A nanobody against an SRPBCC family protein from Bacteroidota

Target sequence, possibly one domain of the protein: MTEFISERVEVTAPRSDVYNFLSDFTNFEHLMPEQIKNWKADEESCSFRIEGMADLSMRIASKSQDKNIHIVADGKNPIDYTLDCYLFEKSEDSCKVEIAFQADLNPFIKAMAARPLQNFVDMLAERLQKHFA

Starting nanobody: EVQLQASGGGFVQPGGSLRLSCAASGSISSINGVGWFRQAPGKEREFVSAISTDSSGLSYYADSVKGRFTISRDNSKNTVYLQMNSLRAEDTATYYCAPYYLTKYFLGYGYWGQGTQVTVSS

The two are predicted to dock like this:
């Protein structure tokens, strides 16, 4: 099992506000890069297309109030993966956030995809920070 | 964009061998790797083997073909080969090759092109 973890970023918003934002996939679209097309979502699930690739789907599998949102691949995807959003207390008006991507990658895919996947989790954390800035 | 064309399929008896070719329309140094996939009628396309196009030549095999298939490349011919030995009926499929390439956030697969049919039958 291979994991890519973002920098732990400071977000200038109450932890509960960030949690509520991340708990709704209709909000998640705002974090996605422009290569993501055909975003369709409700609170618990989404589907989309990465330009030049197959359609993807994911869903929220579990949540810990104000601490974690656990997202899993849903239905037919190129790989099975998880995406976790971790929130950490800092103050009443700020929190820290860490995004983690996890998948069971064969050694070739791991070697090839390490940089893009690391860039992706870092980008999500950065965009979340900027959204609340 | 580099286009890849698979060839070299045919009919073979169980236990036989075939070598597939994946020829590139341009330099394979413009992509990050080549993958072989196969699809039997009524089944989903599945991964067979891949090789990087950098100096490392890193390769990988699906468990179902490990020890029987060997992937290789010849940079002077812009071609990747799949040597298939000890063929079995379950290896019958259309075989495709596709380029791997890296974008900033994603590992992409390029155009699959037309496949080449491999039929293993007594």
């Amino acid at each position: 099992m291979t994991e890519f973890i973002s920098e732990r970023v400071e977000v200038t918003a109450p932890r509960s506000d960030v949690y509520n934002f991340l708990s709704d996939f209709t909000n998640f679209e705002h974090l996605m890069p422009e290569q993501i097309k055909n975003w369709k979502a409700d609170e618990e699930s989404c589907s989309f297309r990465i330009e030049g690739m197959a359609d993807l789907s994911m869903r929220i599998a579990s949540k810990s109030q104000d601490k974690n949102i656990h997202i899993v691949a849903d239905g037919k995807n190129p790989i099975d993966y998880t995406l976790d959003c971790y929130l950490f207390e800092k103050s009443e008006d700020s929190c820290k956030v860490e995004i983690a991507f996890q998948a069971d990658l064969n050694p070739f895919i791991k070697a090839m995809a390490a940089r893009p996947l690391q860039n992706f989790v870092d980008m999500l954390a950065e965009r979340l920070q900027k959204h609340f800035a | 964009e580099v286009q890849l064309q698979a060839s070299g399929g045919g009919f073979v008896q169980p236990g036989g061998s075939l070598r597939l070719s994946c020829a590139a329309s341009g330099s394979i140094s413009s992509i990050n790797g080549v993958g072989w996939f196969r699809q039997a009628p009524g089944k989903e396309r599945e991964f067979v083997s891949a090789i990087s196009t950098d100096s490392s030549g890193l390769s990988y095999y699906a468990d179902s073909v490990k020890g029987r298939f060997t992937i290789s490349r010849d940079n002077s011919k812009n071609t990747v080969y799949l040597q298939m030995n000890s063929l079995r009926a379950e290896d019958t499929a259309t075989y495709y090759c596709a380029p791997y390439y890296l974008t900033k956030y994603f590992l992409g697969y390029g155009y699959w092109g037309q496949g080449t049919q491999v039929t293993v039958s007594s």

The site was largely hydrophobic. It comprised helical target residues from P107 to M123, together with loop residues P33, Q35, I36, I50 to M53 and N106. The starting binder met it with CDR2, CDR3 and framework residue Y60. Numbering is sequential along each chain rather than by an antibody scheme, and all mutations are in the binder. Nothing was tested at the bench: every structure and outcome here was computed.

Design 1. In this model, I51→M with G108→R appeared to leave the binder better at binding the target. In CDR3, the glycine had only grazed target M53, whereas arginine lay against it, as its long aliphatic stem allows. In CDR2, position 51 remained at the fringe of target F108. The new contact was a plausible source of the gain, though neither mutation was tried alone. This became the current lead.

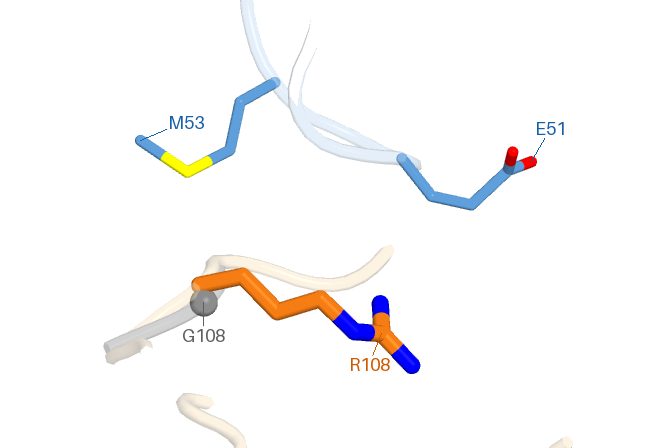
G108→R near target E51 and M53, with the old side chain gray, the new one orange and target residues blue. Only one of the repeated predictions is pictured each time, with dashes for its possible hydrogen bonds; some don't hold up in repeat predictions, and the text doesn't count them.

Design 2. With N32→I and Y105→N, the binder was expected to bind far less tightly. The model could no longer place it reliably on the target. N32 in CDR1 had merely brushed target M112, but Y105 in CDR3 had rested on target P33, N119, F120 and M123, a surface that a small amide could hardly cover. Either mutation could have contributed, and both were dropped.

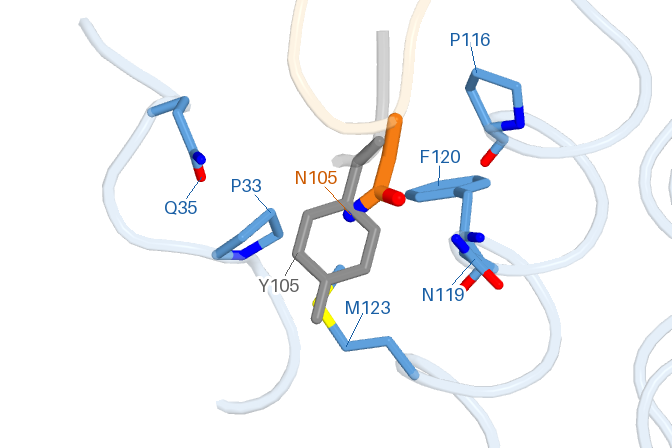
Y105→N beside target P33, N119, F120 and M123.

Design 3. The variant with Y105→N and R108→H probably bound the target much worse. Again no dependable complex emerged. The mutations removed the tyrosine ring and shortened the CDR3 side chain that had reached target M53. Since Y105→N was common to this design and the previous one, suspicion fell on the missing ring. The current lead stayed.

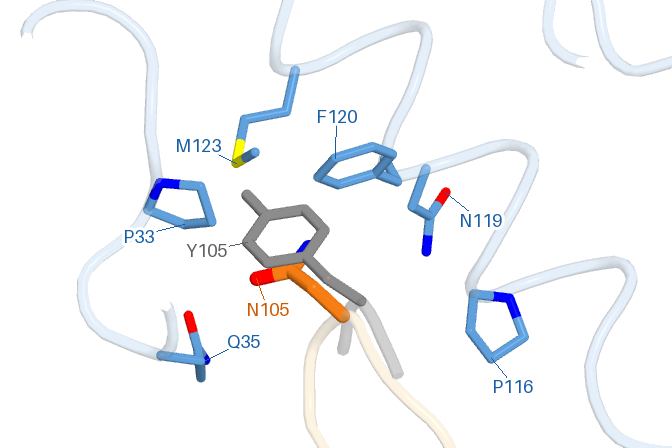
Y105→N with target P33, Q35, P116 and F120.

Design 4. The CDR2 pair S52→D and L58→S seemed to hurt predicted binding. L58 had covered target F108 and A111, and serine held no lasting contact. Aspartate pressed on target M112, which S52 had only skimmed, putting a charge beside a nonpolar side chain. Elsewhere, binder F47 reached target F108, Y60 shifted from target N106 and P107 to A111 and M112, and binder L107 left target A113. These new contacts apparently did not repay the losses, and the pair was discarded.

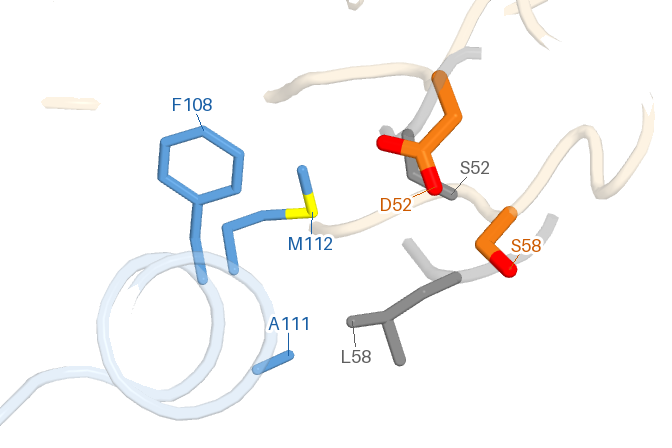
S52→D and L58→S near target F108, A111 and M112.

Design 5. The variant with L58→D and Y100→L was predicted to be a worse binder than the current lead. Aspartate, like serine, lost hold of target F108 and A111. In CDR3, Y100 had spanned target F108 and I109, while leucine reached only F108. Binder Y60 again left target N106 and met A111. Both mutations thinned the nonpolar cover around target F108, a likely reason for the decline, and neither was kept.

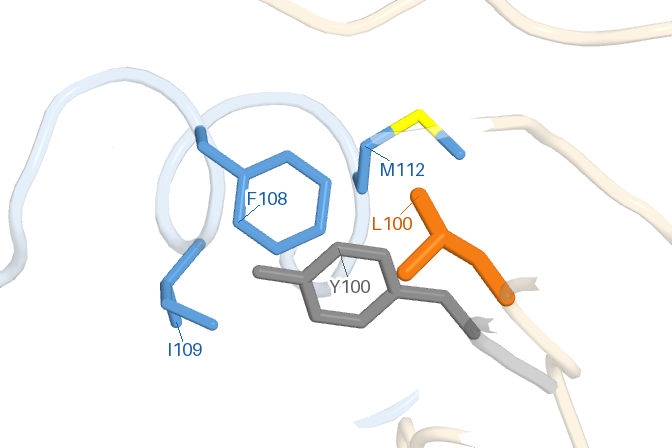
Y100→L beside target F108, I109 and M112.

Design 6. In this model, L58→Y with L102→V appeared to improve binding. Tyrosine retained the leucine's contacts with target F108 and A111 and offered them a broad aromatic face. In CDR3, L102 had rested on target P116 in the current lead, and the shorter valine touched both P116 and M112. Either mutation may have fitted the helical surface more closely. The design became the current lead, carrying both forward along with M51 and R108.

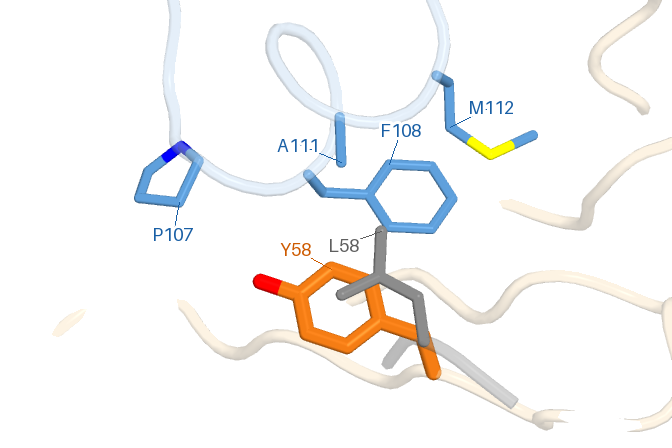
L58→Y near target P107, F108, A111 and M112.

Design 7. With N32→L, the binder was expected to bind much less tightly. Leucine turned a glancing contact with target M112 into a full one, while binder R108 lost target M53. Leucine against methionine is ordinarily favorable, so the contacts explained the size of the drop poorly. Perhaps the CDR1 asparagine helped to shape the binder's loops. Its replacement by isoleucine might therefore also have mattered in design 2. N32 was retained.

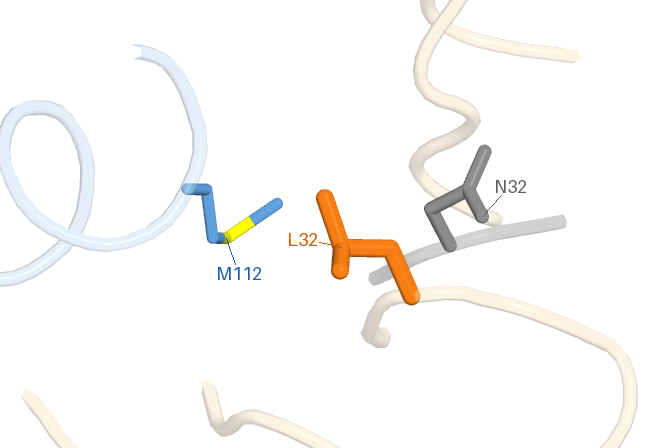
N32→L next to target M112.

Design 8. The Y109→L variant probably bound the target better. This CDR3 tyrosine had only skirted target G52 and M53, and leucine kept just a faint touch on G52. Its neighbor, binder R108, now settled against target G52 as well as M53. The benefit may thus have been indirect, with a smaller side chain letting the arginine approach the target loop. This became the current lead.

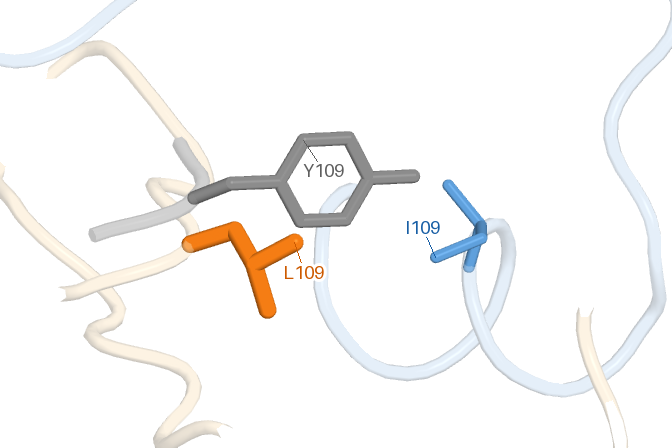
Binder Y109→L, shown with target I109.

Design 9. The G33→S mutation seemed to hurt predicted binding severely. The CDR1 glycine had lain just within reach of target M112. Serine contacted target F108, and binder Y100 gained target M112, so lost contacts could not account for the result. Glycine permits tight spacing and unusual backbone angles, and even a small side chain may have crowded or strained this spot. The glycine stayed.

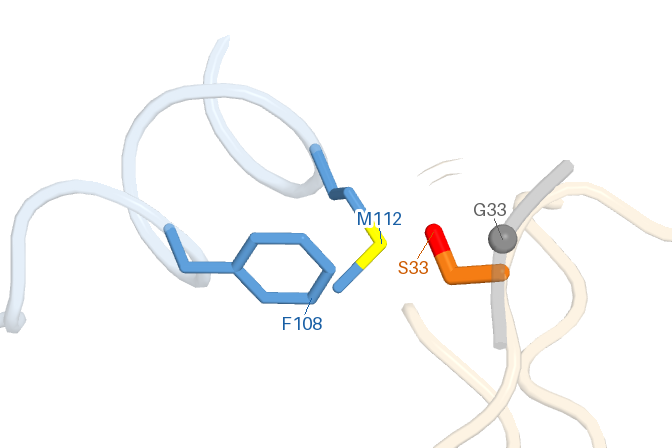
G33→S near target F108 and M112.

Design 10. The variant with Y105→A and L107→Y was predicted to be a far worse binder than the current lead. No convincing bound arrangement was found. Alanine left only a methyl group where the ring had met target P33, N119, F120 and M123. Binder L107 had nestled among target I109, M112 and A113, where tyrosine may have been too bulky. The two CDR3 effects could not be separated, and both mutations were dropped.

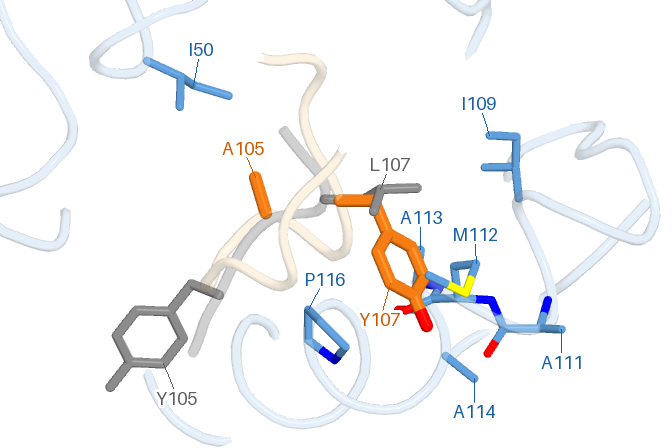
L107→Y and Y105→A laid onto the earlier design's pose, with target I109, M112, A113 and P116.

Design 11. In this model, A50→H with Y58→N appeared to leave the binder much worse at binding the target. Histidine kept the alanine's contact with target F108 and extended to I109, while asparagine lost target A111 and only grazed F108. Binder Y100 lost target I109, and R108 lost target G52. The two CDR2 mutations may have combined crowding at position 50 with poor cover at 58. The current lead was unchanged.

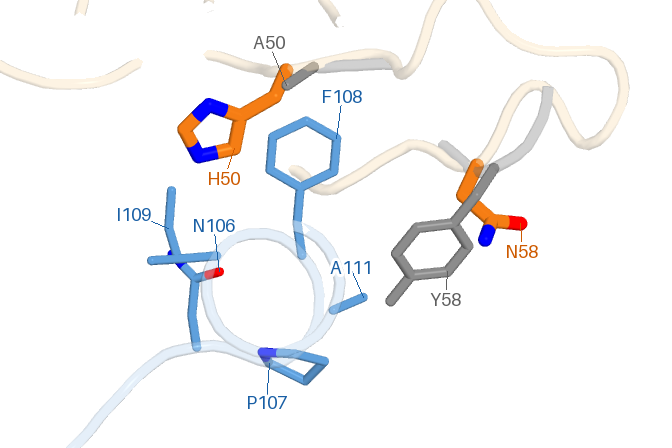
A50→H and Y58→N around target P107, F108, I109 and A111.

Design 12. With N32→D, the binder was expected to bind about as tightly as the current lead. Aspartate brushed target M112 much as asparagine had. Binder R108 lost target M53, just as in design 7, so that loss alone was unlikely to explain the leucine's large penalty. Position 32 seemed instead to favor a small polar side chain. With no gain, the mutation was not adopted.

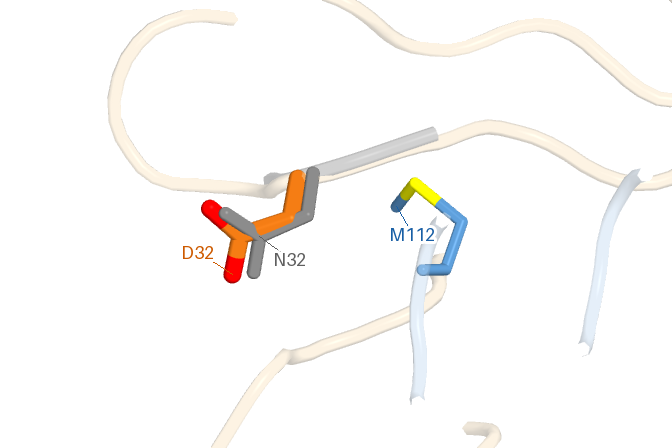
N32→D next to target M112.

Design 13. The variant with Y58→H and F106→V probably bound the target far worse. Histidine made no stable contact in place of the tyrosine's with target F108 and A111. In CDR3, F106 had reached target P33, Q35, I36, I50 and F120, whereas valine met only Q35 and I50. Binder Y100 also lost target I109, and R108 lost target M53. Valine was presumably too short to fill this hydrophobic patch, although the histidine may have shared the blame. Neither was kept.

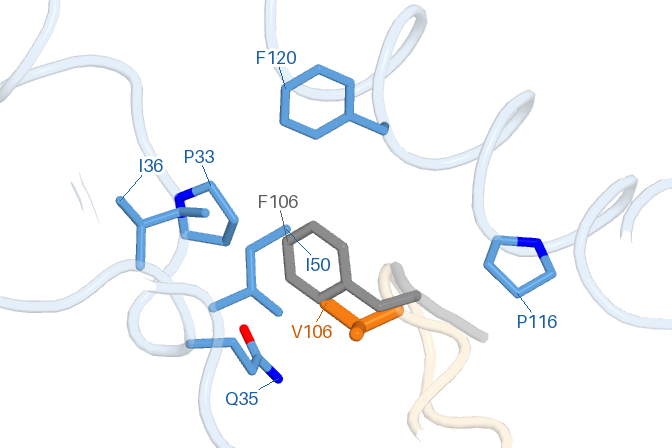
F106→V among target P33, Q35, I36, I50 and F120.

Design 14. The pair Y105→F and R108→L seemed to do little to predicted binding. Phenylalanine reproduced the tyrosine's contacts with target P33, N119, F120 and M123, suggesting that the ring mattered and the hydroxyl was dispensable. Leucine held target M53 but not G52. Unless opposing effects had cancelled, position 108 did not need a positive charge. The current lead kept Y105 and R108.

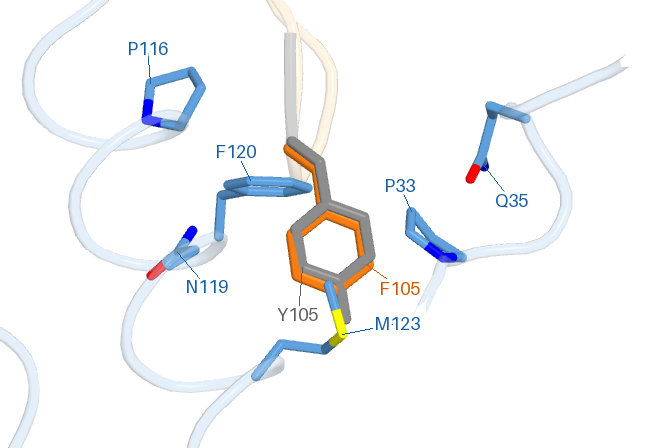
Y105→F beside target P33, N119, F120 and M123.

Design 15. The variant with Y105→K and F106→M was predicted to be a much worse binder than the current lead. The model gave no trustworthy placement on the target. These adjacent CDR3 rings had both leaned on target P33 and F120. Flexible chains probably could not reproduce their flat surfaces, and lysine also brought a charge to a mostly nonpolar patch. Both mutations were discarded.

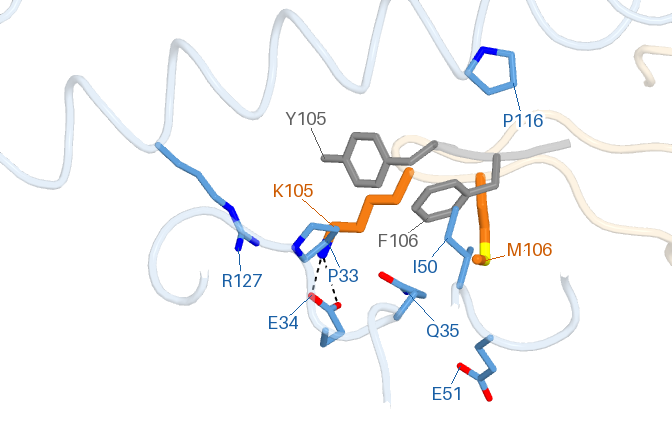
Y105→K and F106→M with target P33, Q35, I50 and P116.

Design 16. In this model, S52→A appeared to leave the binder about as good at binding the target. Alanine, like serine, made only marginal contact with target F108 and M112. The serine hydroxyl therefore seemed to contribute little at this CDR2 position. The current lead retained S52.

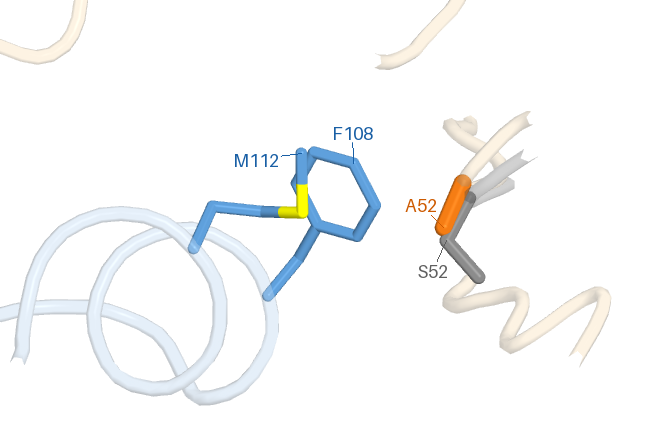
S52→A near target F108 and M112.

Design 17. With S52→L and K104→R, the binder was expected to bind far less tightly. Leucine pressed on target F108 and M112, and binder Y100 gained M112. In CDR3, arginine preserved the lysine's backbone hydrogen bond to target N119. No lost contact explained the drop. Crowding at position 52 would fit the results with alanine and aspartate, but an effect of the arginine could not be excluded. Neither mutation was kept.

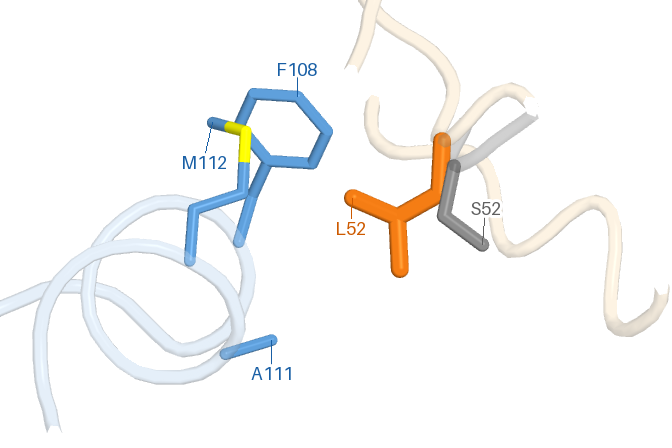
S52→L beside target F108, A111 and M112.

The best design overall was design 8, which carried I51→M, L58→Y, L102→V, G108→R and Y109→L. It was predicted to bind far better than the starting nanobody, and its interface was modelled with confidence.

Final sequence: EVQLQASGGGFVQPGGSLRLSCAASGSISSINGVGWFRQAPGKEREFVSAMSTDSSGYSYYADSVKGRFTISRDNSKNTVYLQMNSLRAEDTATYYCAPYYVTKYFLRLGYWGQGTQVTVSS

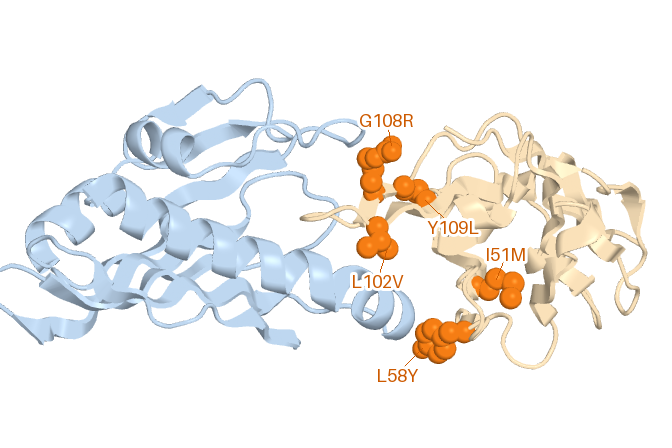
The whole final complex, with the target pale blue, the binder pale orange and side chains that differ from the start as orange spheres.

For this target, the predictions favored aromatic rings at binder positions 105 and 106, covering the patch around target P33 and F120. Tyrosine or phenylalanine served at 105, and phenylalanine at 106. Every design that gave up either ring fared much worse, although each also carried a second mutation. Nearby, binder L107 lay on target I109, M112 and A113, V102 met target P116, and K104 made a backbone hydrogen bond to target N119.

The other center of the interface was target F108, surrounded by binder A50, Y58, Y60 and Y100. The predictions favored a large hydrophobic side chain at 58, with tyrosine in the best design, while serine, aspartate, asparagine and histidine all lost contact there. At the target G52 and M53 loop, they favored a side chain with nonpolar reach at binder 108, arginine or leucine, and leucine over tyrosine at binder 109.

Finally, the predictions favored restraint close to target F108 and M112: asparagine or aspartate at binder 32, glycine at 33 and, less certainly, alanine at 50 and serine or alanine at 52. Added bulk at these positions was best avoided, since it often made new contacts in designs whose predicted binding fell.